A binder for this RNase A-like domain-containing protein, from an unclassified Streptomyces, must cover a chemically mixed site. Arginines and lysines lie among acidic, polar and hydrophobic side chains, so burying surface risks stranding charges and hydrogen-bonding groups without partners. All structures and binding effects described here are predicted by computation rather than measured.

Target sequence: MPGFGPQVSIAGGGSASLDDLGLHIKGDGEPNAWPRSKRKGAQRPKYRGDLAGDEGQKGAHTIERHVEKTDRDLRGRLRSDKKISGSSSFINEQSVQDLTDRAIIQKQHDVRRWLENTSSGQKVIKVDFGDEVTGRSISREDFIRGTGPHDVHQVQLVLRRDPDIPSGFRIHTSYPVA

Starting binder, a 78-residue helical miniprotein: DDALFAYRMDAFGENLGLIAKQVVEFDALGLSDEEAEQAFQAIVYDNAEDDDDDDPERVQSLAQTAIAYRRYLRRRRA

This is the structural model for those sequences.
Amino acid sequence: MPGFGPQVSIAGGGSASLDDLGLHIKGDGEPNAWPRSKRKGAQRPKYRGDLAGDEGQKGAHTIERHVEKTDRDLRGRLRSDKKISGSSSFINEQSVQDLTDRAIIQKQHDVRRWLENTSSGQKVIKVDFGDEVTGRSISREDFIRGTGPHDVHQVQLVLRRDPDIPSGFRIHTSYPVA
Amino acid sequence: DDALFAYRMDAFGENLGLIAKQVVEFDALGLSDEEAEQAFQAIVYDNAEDDDDDDPERVQSLAQTAIAYRRYLRRRRA
């Protein structure tokens, strides 16, 4: 497998790499008018998520990996995959859809920028829900110490560009994080 | 926390060259750790050539390792 050798750099895309990260140079002013996201002339459509409908499509696996998992399930993932640093679960399927939708809405400007100003196929967002518990997690540190799980308060989403979906993207995975 | 750092270095030892190079670029751009973590994930996804490189939780873990290494370097400079 070709790895990520020393040639990988943020400068490979220049300004495009910064735009891919959702970063704006300080003082770039207010966002302009709604840029068109696609050649079809359609306006950027309103987000509407469907994690259950996405499940299994093109590798999406939010529900299989991150909903209603037991402590044994969480530890099992950490034991079998040495390259993940946490294993987490939402409480139930309804909470995962609610939290995921709220995360998208909270970060909607970053998502719009990604869709309209970049060509990258995936976007990562992380949203802090403050005191609201989003789920439970066993960290790699917990696994090493034999402790946890702990309540967590953030959600990370991985979005994948998909021109066949009206919003222009689908949810590849969503999971609670510390 | 020494155990967590040791785990990260062991699990991602083959990536330390990439990590060290990217940390230099993140410092040159003045990115916060949160911005750098996001930047690293985007770079990994943009350069992925097959499905093994696309596992989101492994990509996140690799990015967290890059940030841990960045912090380690800051402590050495102090």

Each variant mutates the reference, the best binder so far, and is compared with it.

## Variant 1

R8K and E37D change peripheral residues. P56N and E57K alter helix 4, where Pro56 packs against target Val158, His172 and Thr173, and Glu57 forms salt bridges with target Arg65 and Arg77. Predicted binding is much weaker, and no reliable pose emerges. Placing lysine beside arginines is a plausible cause, though the mutations are not separated.

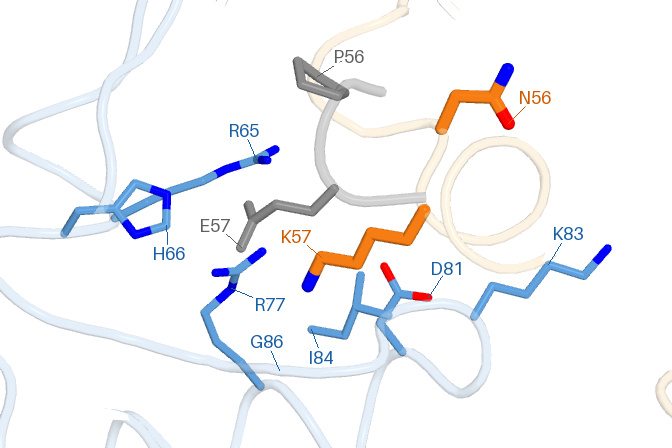
E57K and P56N overlaid on the earlier pose near target Arg65, His66 and Arg77, with old side chains gray, new ones orange and target residues blue. Only one of the repeated predictions is pictured each time, with dashes for its possible hydrogen bonds; a bond that most other predictions lack is treated as absent in the text.

## Variant 2

D46A removes a helix 3 carboxylate that grazes target Ser120, while P56L replaces the proline lying against target Val158, His172 and Thr173. Computed binding goes down sharply. Ala46 meets target Val8, Leu56 packs against target Gln156, Val158 and Tyr175, and the shifted binder loses some helix 1 contacts. Proline's compact, rigid ring may seat helix 4 better, although D46A could also contribute.

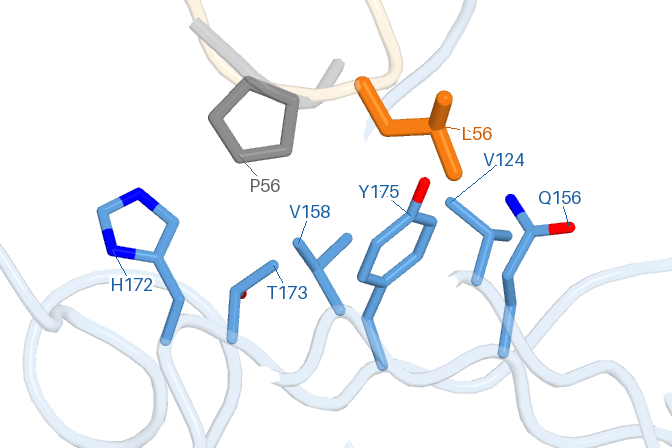
P56L near target Val158, His172, Thr173 and Tyr175.

## Variant 3

L18I and K21I change helix 2 residues with little or no target contact. In helix 3, Q41M and Y45I replace residues that pack against target Val124, with Gln41 also hydrogen-bonding to target Gln156. The modelled interaction gets weaker. The pose moves, and Ile45 still packs, but Met41 disengages. Losing the amide's hydrogen bond may account for part of the cost.

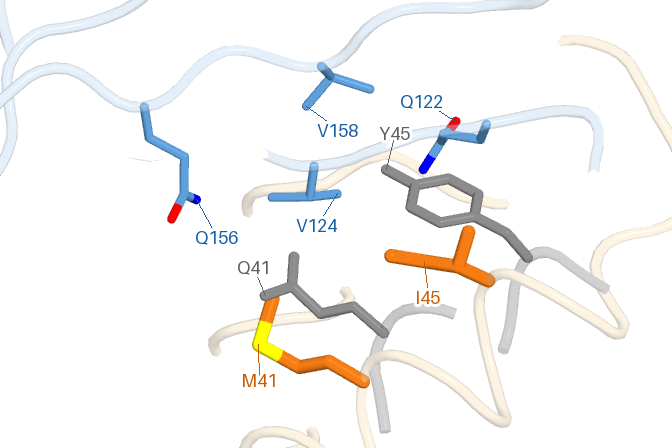
Y45I and Q41M near target Gln122, Val124 and Gln156.

## Variant 4

L31V alters a loop residue away from the target, and I43A trims a helix 3 side chain resting on target Val8 and Ile10. Predicted binding is essentially unchanged, so the reference stays. Ala43 loses that packing, while binder Asp46 gains a hydrogen bond to target Ser120 in a shifted pose. The lost contact seems dispensable or compensated.

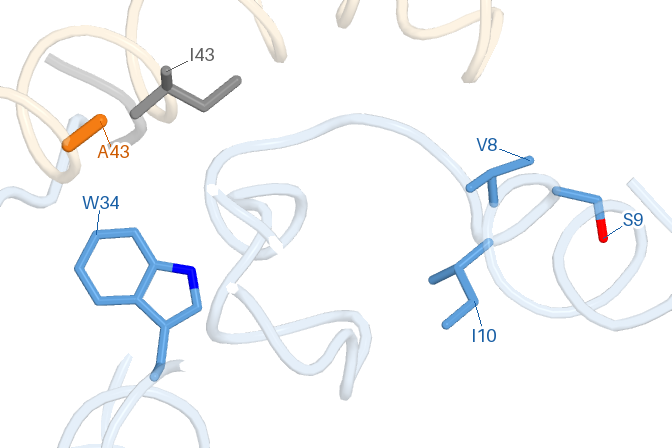
I43A near target Val8, Ser9 and Ile10.

## Variant 5

L18I is now tested alone, at a leucine that brushes target Phe4 and Gly5. Computed binding holds level. The pose shifts and Ile18 makes no lasting contact, suggesting that the other mutations caused the decline in variant 3.

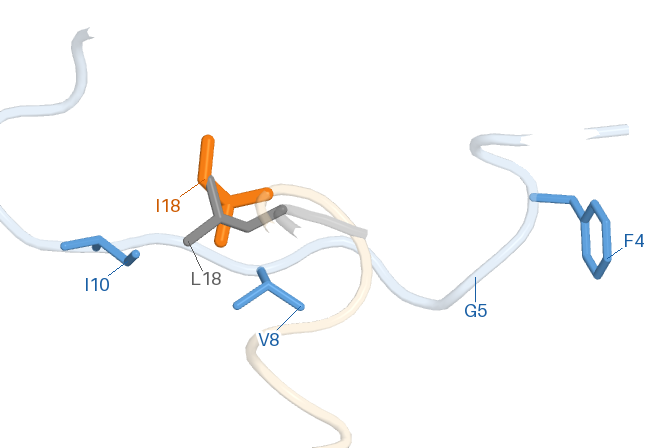
L18I near target Phe4 and Gly5.

## Variant 6

Y45D puts a carboxylate in place of the helix 3 ring that covers target Gln122 and Val124. This variant is expected to be a weaker binder. Asp45 only grazes the valine, and in the altered pose binder Tyr7, Gln60 and Gln64 lose hydrogen bonds. A short, charged side chain probably covers this partly hydrophobic strand surface poorly.

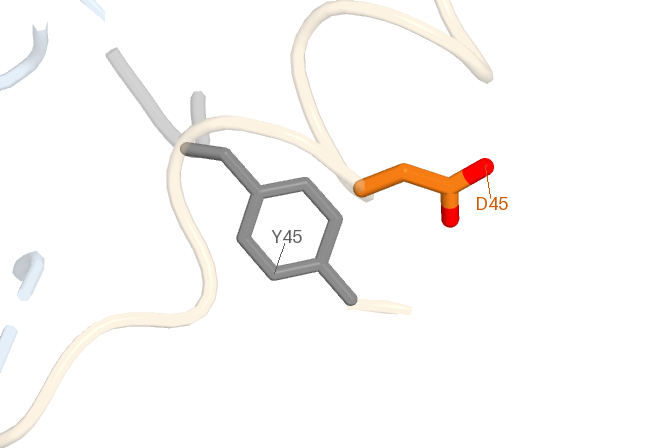
Y45D, with the old binder overlaid on the new pose and no target residue close enough to draw.

## Variant 7

Y7F removes the hydroxyl from a helix 1 tyrosine that packs against target Lys82 and Arg140 and hydrogen-bonds to the backbone of target Lys82 and Ile84. A39R enlarges a helix 3 residue that skims target Leu21. Predicted binding is stronger, and this becomes the reference. Phe7 retains the packing, Arg39 finds no steady partner, and a shift lets binder Asp46 hydrogen-bond to target Ser120. The hydroxyl appears unnecessary, but neither mutation can be credited alone.

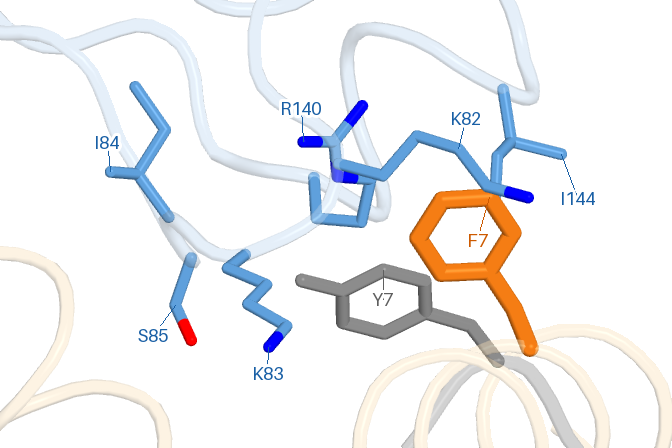
Y7F near target Lys82, Ile84 and Arg140.

## Variant 8

A42Q lengthens a helix 3 residue that has no stable target contact. Computed binding goes up, and the mutation is carried forward. Gln42 hydrogen-bonds to the backbone of target Gln122 and Val124 and packs against target Lys123 and Val124. Binder Tyr45 also reaches target Val158, although binder Gln60 loses its bond to target Gln156. Glutamine likely offers both the reach and the donor and acceptor needed to pair with an exposed strand backbone.

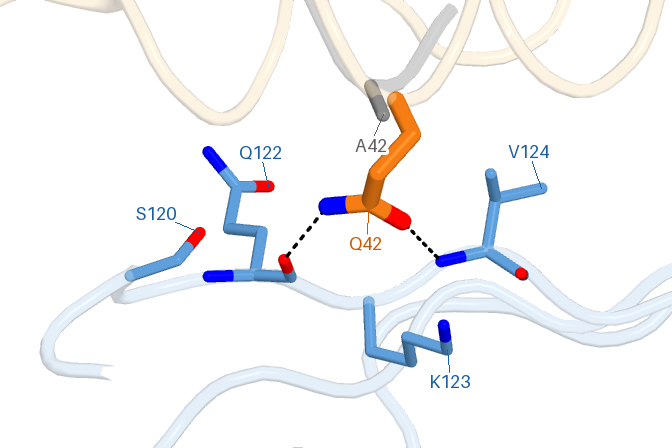
A42Q beside target Gln122, Lys123 and Val124.

## Variant 9

Y45F changes the ring on target Val124, and D55E lengthens the loop residue paired with target Arg65. In helix 4, R58L removes a salt bridge to target Asp81, and Q60Y replaces an amide bonded to target Tyr175. The modelled interaction gets far weaker. In the shifted pose, Phe45 and Glu55 lose contact, Tyr60 barely engages, and Leu58 keeps only its packing on target Lys83. Binder Glu57 also parts from target Arg65, suggesting a broadly disrupted polar network.

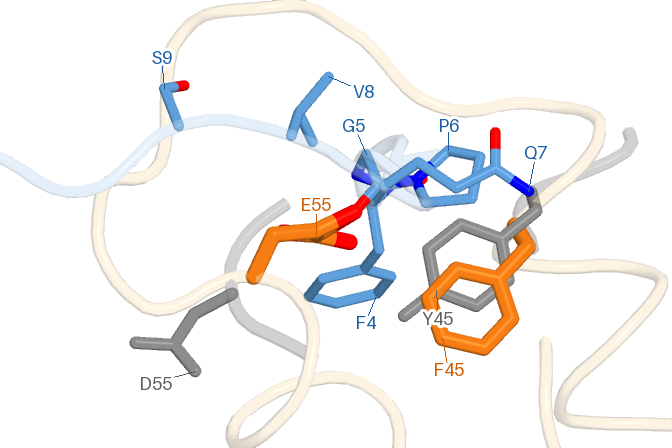
Y45F and D55E, with the old binder overlaid on the new pose near target residues Phe4 to Ser9.

## Variant 10

D55E returns with R58A, changing the binder's salt-bridge partners for target Arg65 and Asp81, respectively. Predicted binding is again much weaker, with no dependable pose. The longer acid may be misplaced, or alanine may leave target Asp81 and Lys83 unpartnered; the two effects cannot be distinguished.

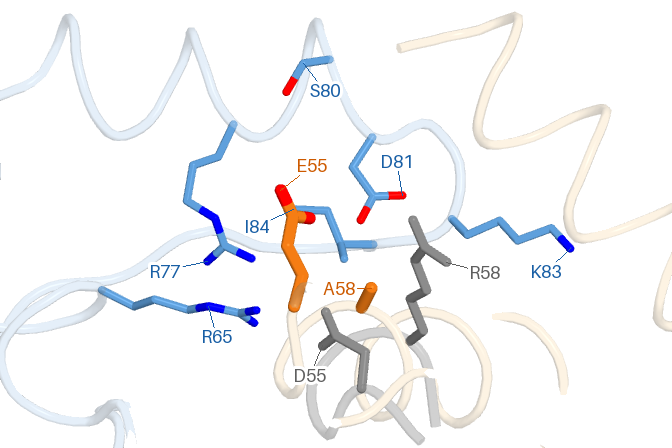
D55E and R58A overlaid on the earlier pose near target Arg65, Asp81 and Lys83.

## Variant 11

L4V shortens a helix 1 residue lying on target Arg140, Q41N and Y45I alter the contacts with target Val124, and E57R reverses the charge facing target Arg65 and Arg77. The result is expected to be a far weaker binder, and its placement is uncertain. As in variant 1, repulsion at binder position 57 is a likely contributor among several changes.

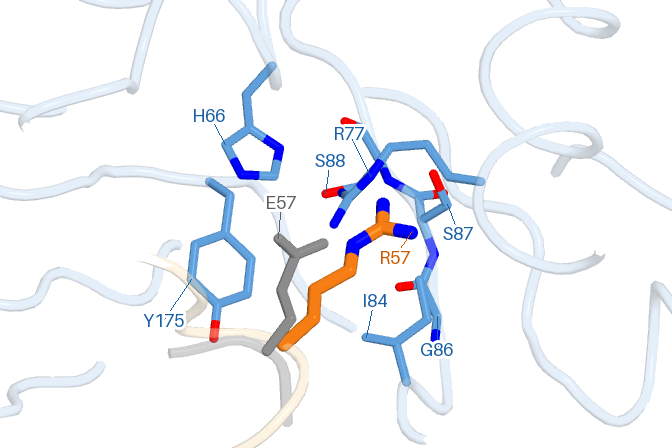
E57R overlaid on the earlier pose near target His66, Arg77 and Tyr175.

## Variant 12

In helix 1, R8M replaces a residue grazing target Ser85, and F12H one packed on target Lys83. In helix 4, R58Q removes the salt bridge to target Asp81, and S61G a hydrogen bond to the target Lys83 backbone. The modelled interaction gets stronger, and all four mutations enter the reference.

His12 now bonds to that backbone, and Gln58 hydrogen-bonds to target Asp81, while Met8 and Gly61 contribute little contact. Binder Leu4, Ala11 and Glu34 gain packing. Shedding arginines near a basic surface while retaining polar partners may help, but no mutation is isolated.

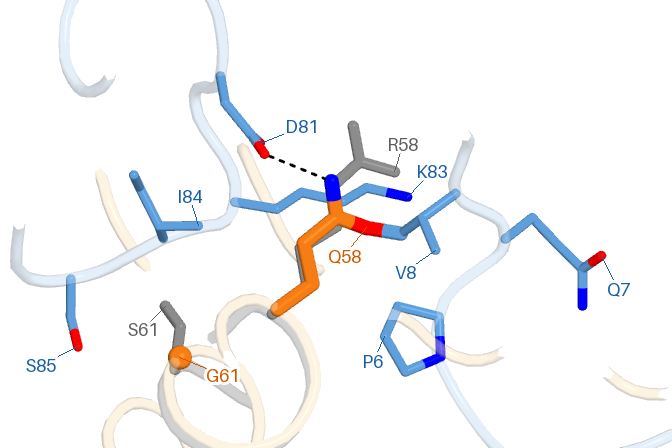
R58Q and S61G near target Asp81, Lys83 and Ser85.

## Variant 13

E49R reverses the charge of a loop residue with no persistent target contact. Computed binding stays about the same, and the mutation is not kept. Arg49 is equally unengaged, which probably explains why its charge matters little.

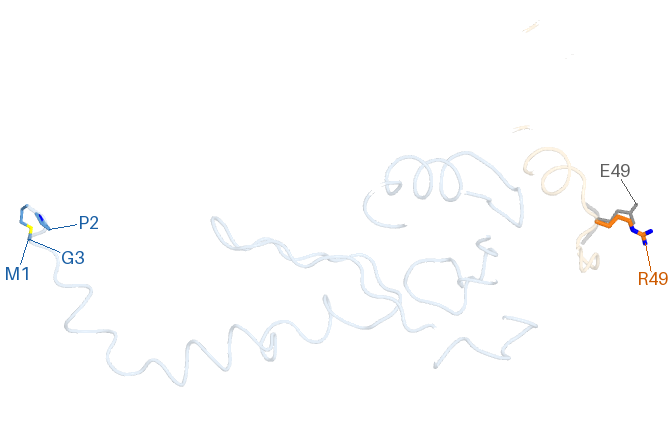
E49R near target Met1, Pro2 and Gly3.

## Variant 14

E57W replaces the glutamate bound to target Arg65, His66 and Arg77, and Q60V removes hydrogen bonds to target Gln156 and Tyr175. Predicted binding is weaker. Trp57 packs broadly, against target Ile84 to Ser88, Tyr175 and Val177, but Val60 makes only glancing contact and helix 3 loses packing as the pose shifts. The added bulk apparently fails to repay the lost polar interactions.

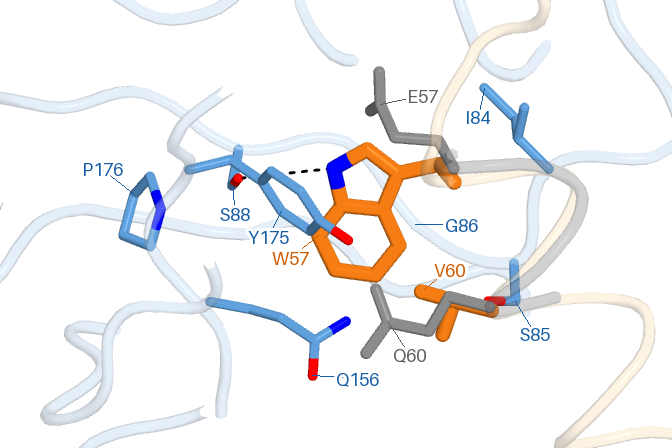
E57W and Q60V near target Ile84, Ser85, Gln156 and Tyr175.

## Variant 15

L4M changes the leucine on target Arg140 and Glu141, and D52S a loop residue grazing target Arg160. Q41N and Y45M alter the residues covering target Val124. Computed binding goes down. Met4 and Ser52 preserve the earlier contacts, but Asn41 loses the hydrogen bond to target Gln156, and Met45 no longer reaches target Val158. Binder Gln42 also loses packing on target Val124, pointing to a looser helix 3.

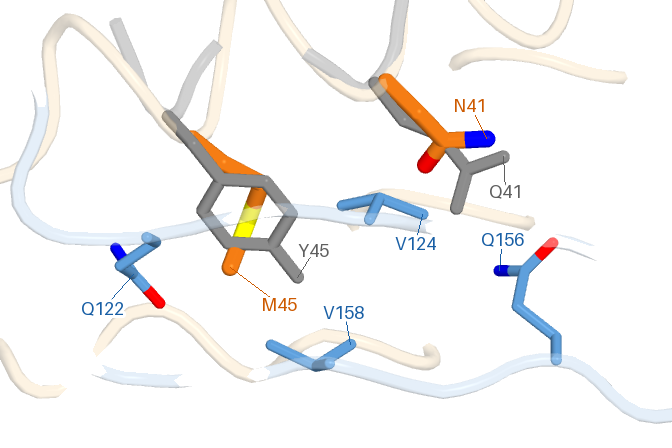
Y45M and Q41N near target Val124, Gln156 and Val158.

## Variant 16

E14P replaces a loop glutamate that forms a salt bridge with target Lys83. The modelled interaction is about as strong as before, and the reference stands. Pro14 has no steady contact, so this ion pair may add little, as is common for solvent-exposed ones.

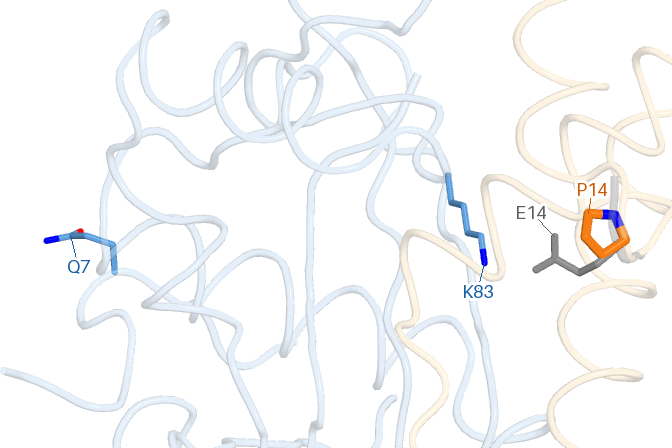
E14P near target Gln7 and Lys83.

## What the predictions favor

The best design is variant 12, carrying Y7F, R8M, F12H, A39R, A42Q, R58Q and S61G. Its predicted binding is much stronger than that of the starting binder, and its interface is modelled with confidence.

Final sequence: DDALFAFMMDAHGENLGLIAKQVVEFDALGLSDEEAEQRFQQIVYDNAEDDDDDDPEQVQGLAQTAIAYRRYLRRRRA

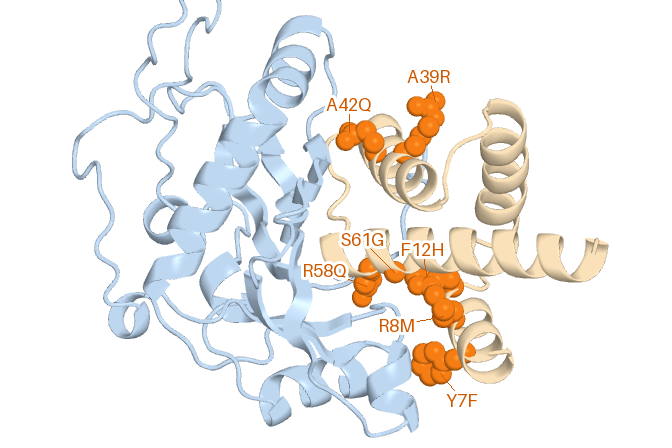
The final complex, with the target pale blue, the binder pale orange and side chains that differ from the start as orange spheres.

Around the start of binder helix 4, the predictions favor Asp55 and Glu57 facing the target's arginines, compact Pro56 against target Val158, and neutral amides at positions 58 and 60 bonding to target Asp81 and Tyr175. Along the target strand containing Val124, they favor long amides at binder positions 41 and 42 and tyrosine at 45. In helix 1, the preferred design packs Leu4 and Phe7 against target Arg140 and bonds His12 to the target Lys83 backbone.

The predictions disfavor a carboxylate at binder position 45 and suggest avoiding positive charge or bulk at 57, a longer acid at 55, and loss of the glutamine at 41 or 60. Binder positions 14, 18, 31, 43 and 49 tolerate the changes tried. The evidence is most direct for Gln42 and against Asp45, since the other preferences rest on combined mutations or modelled contacts.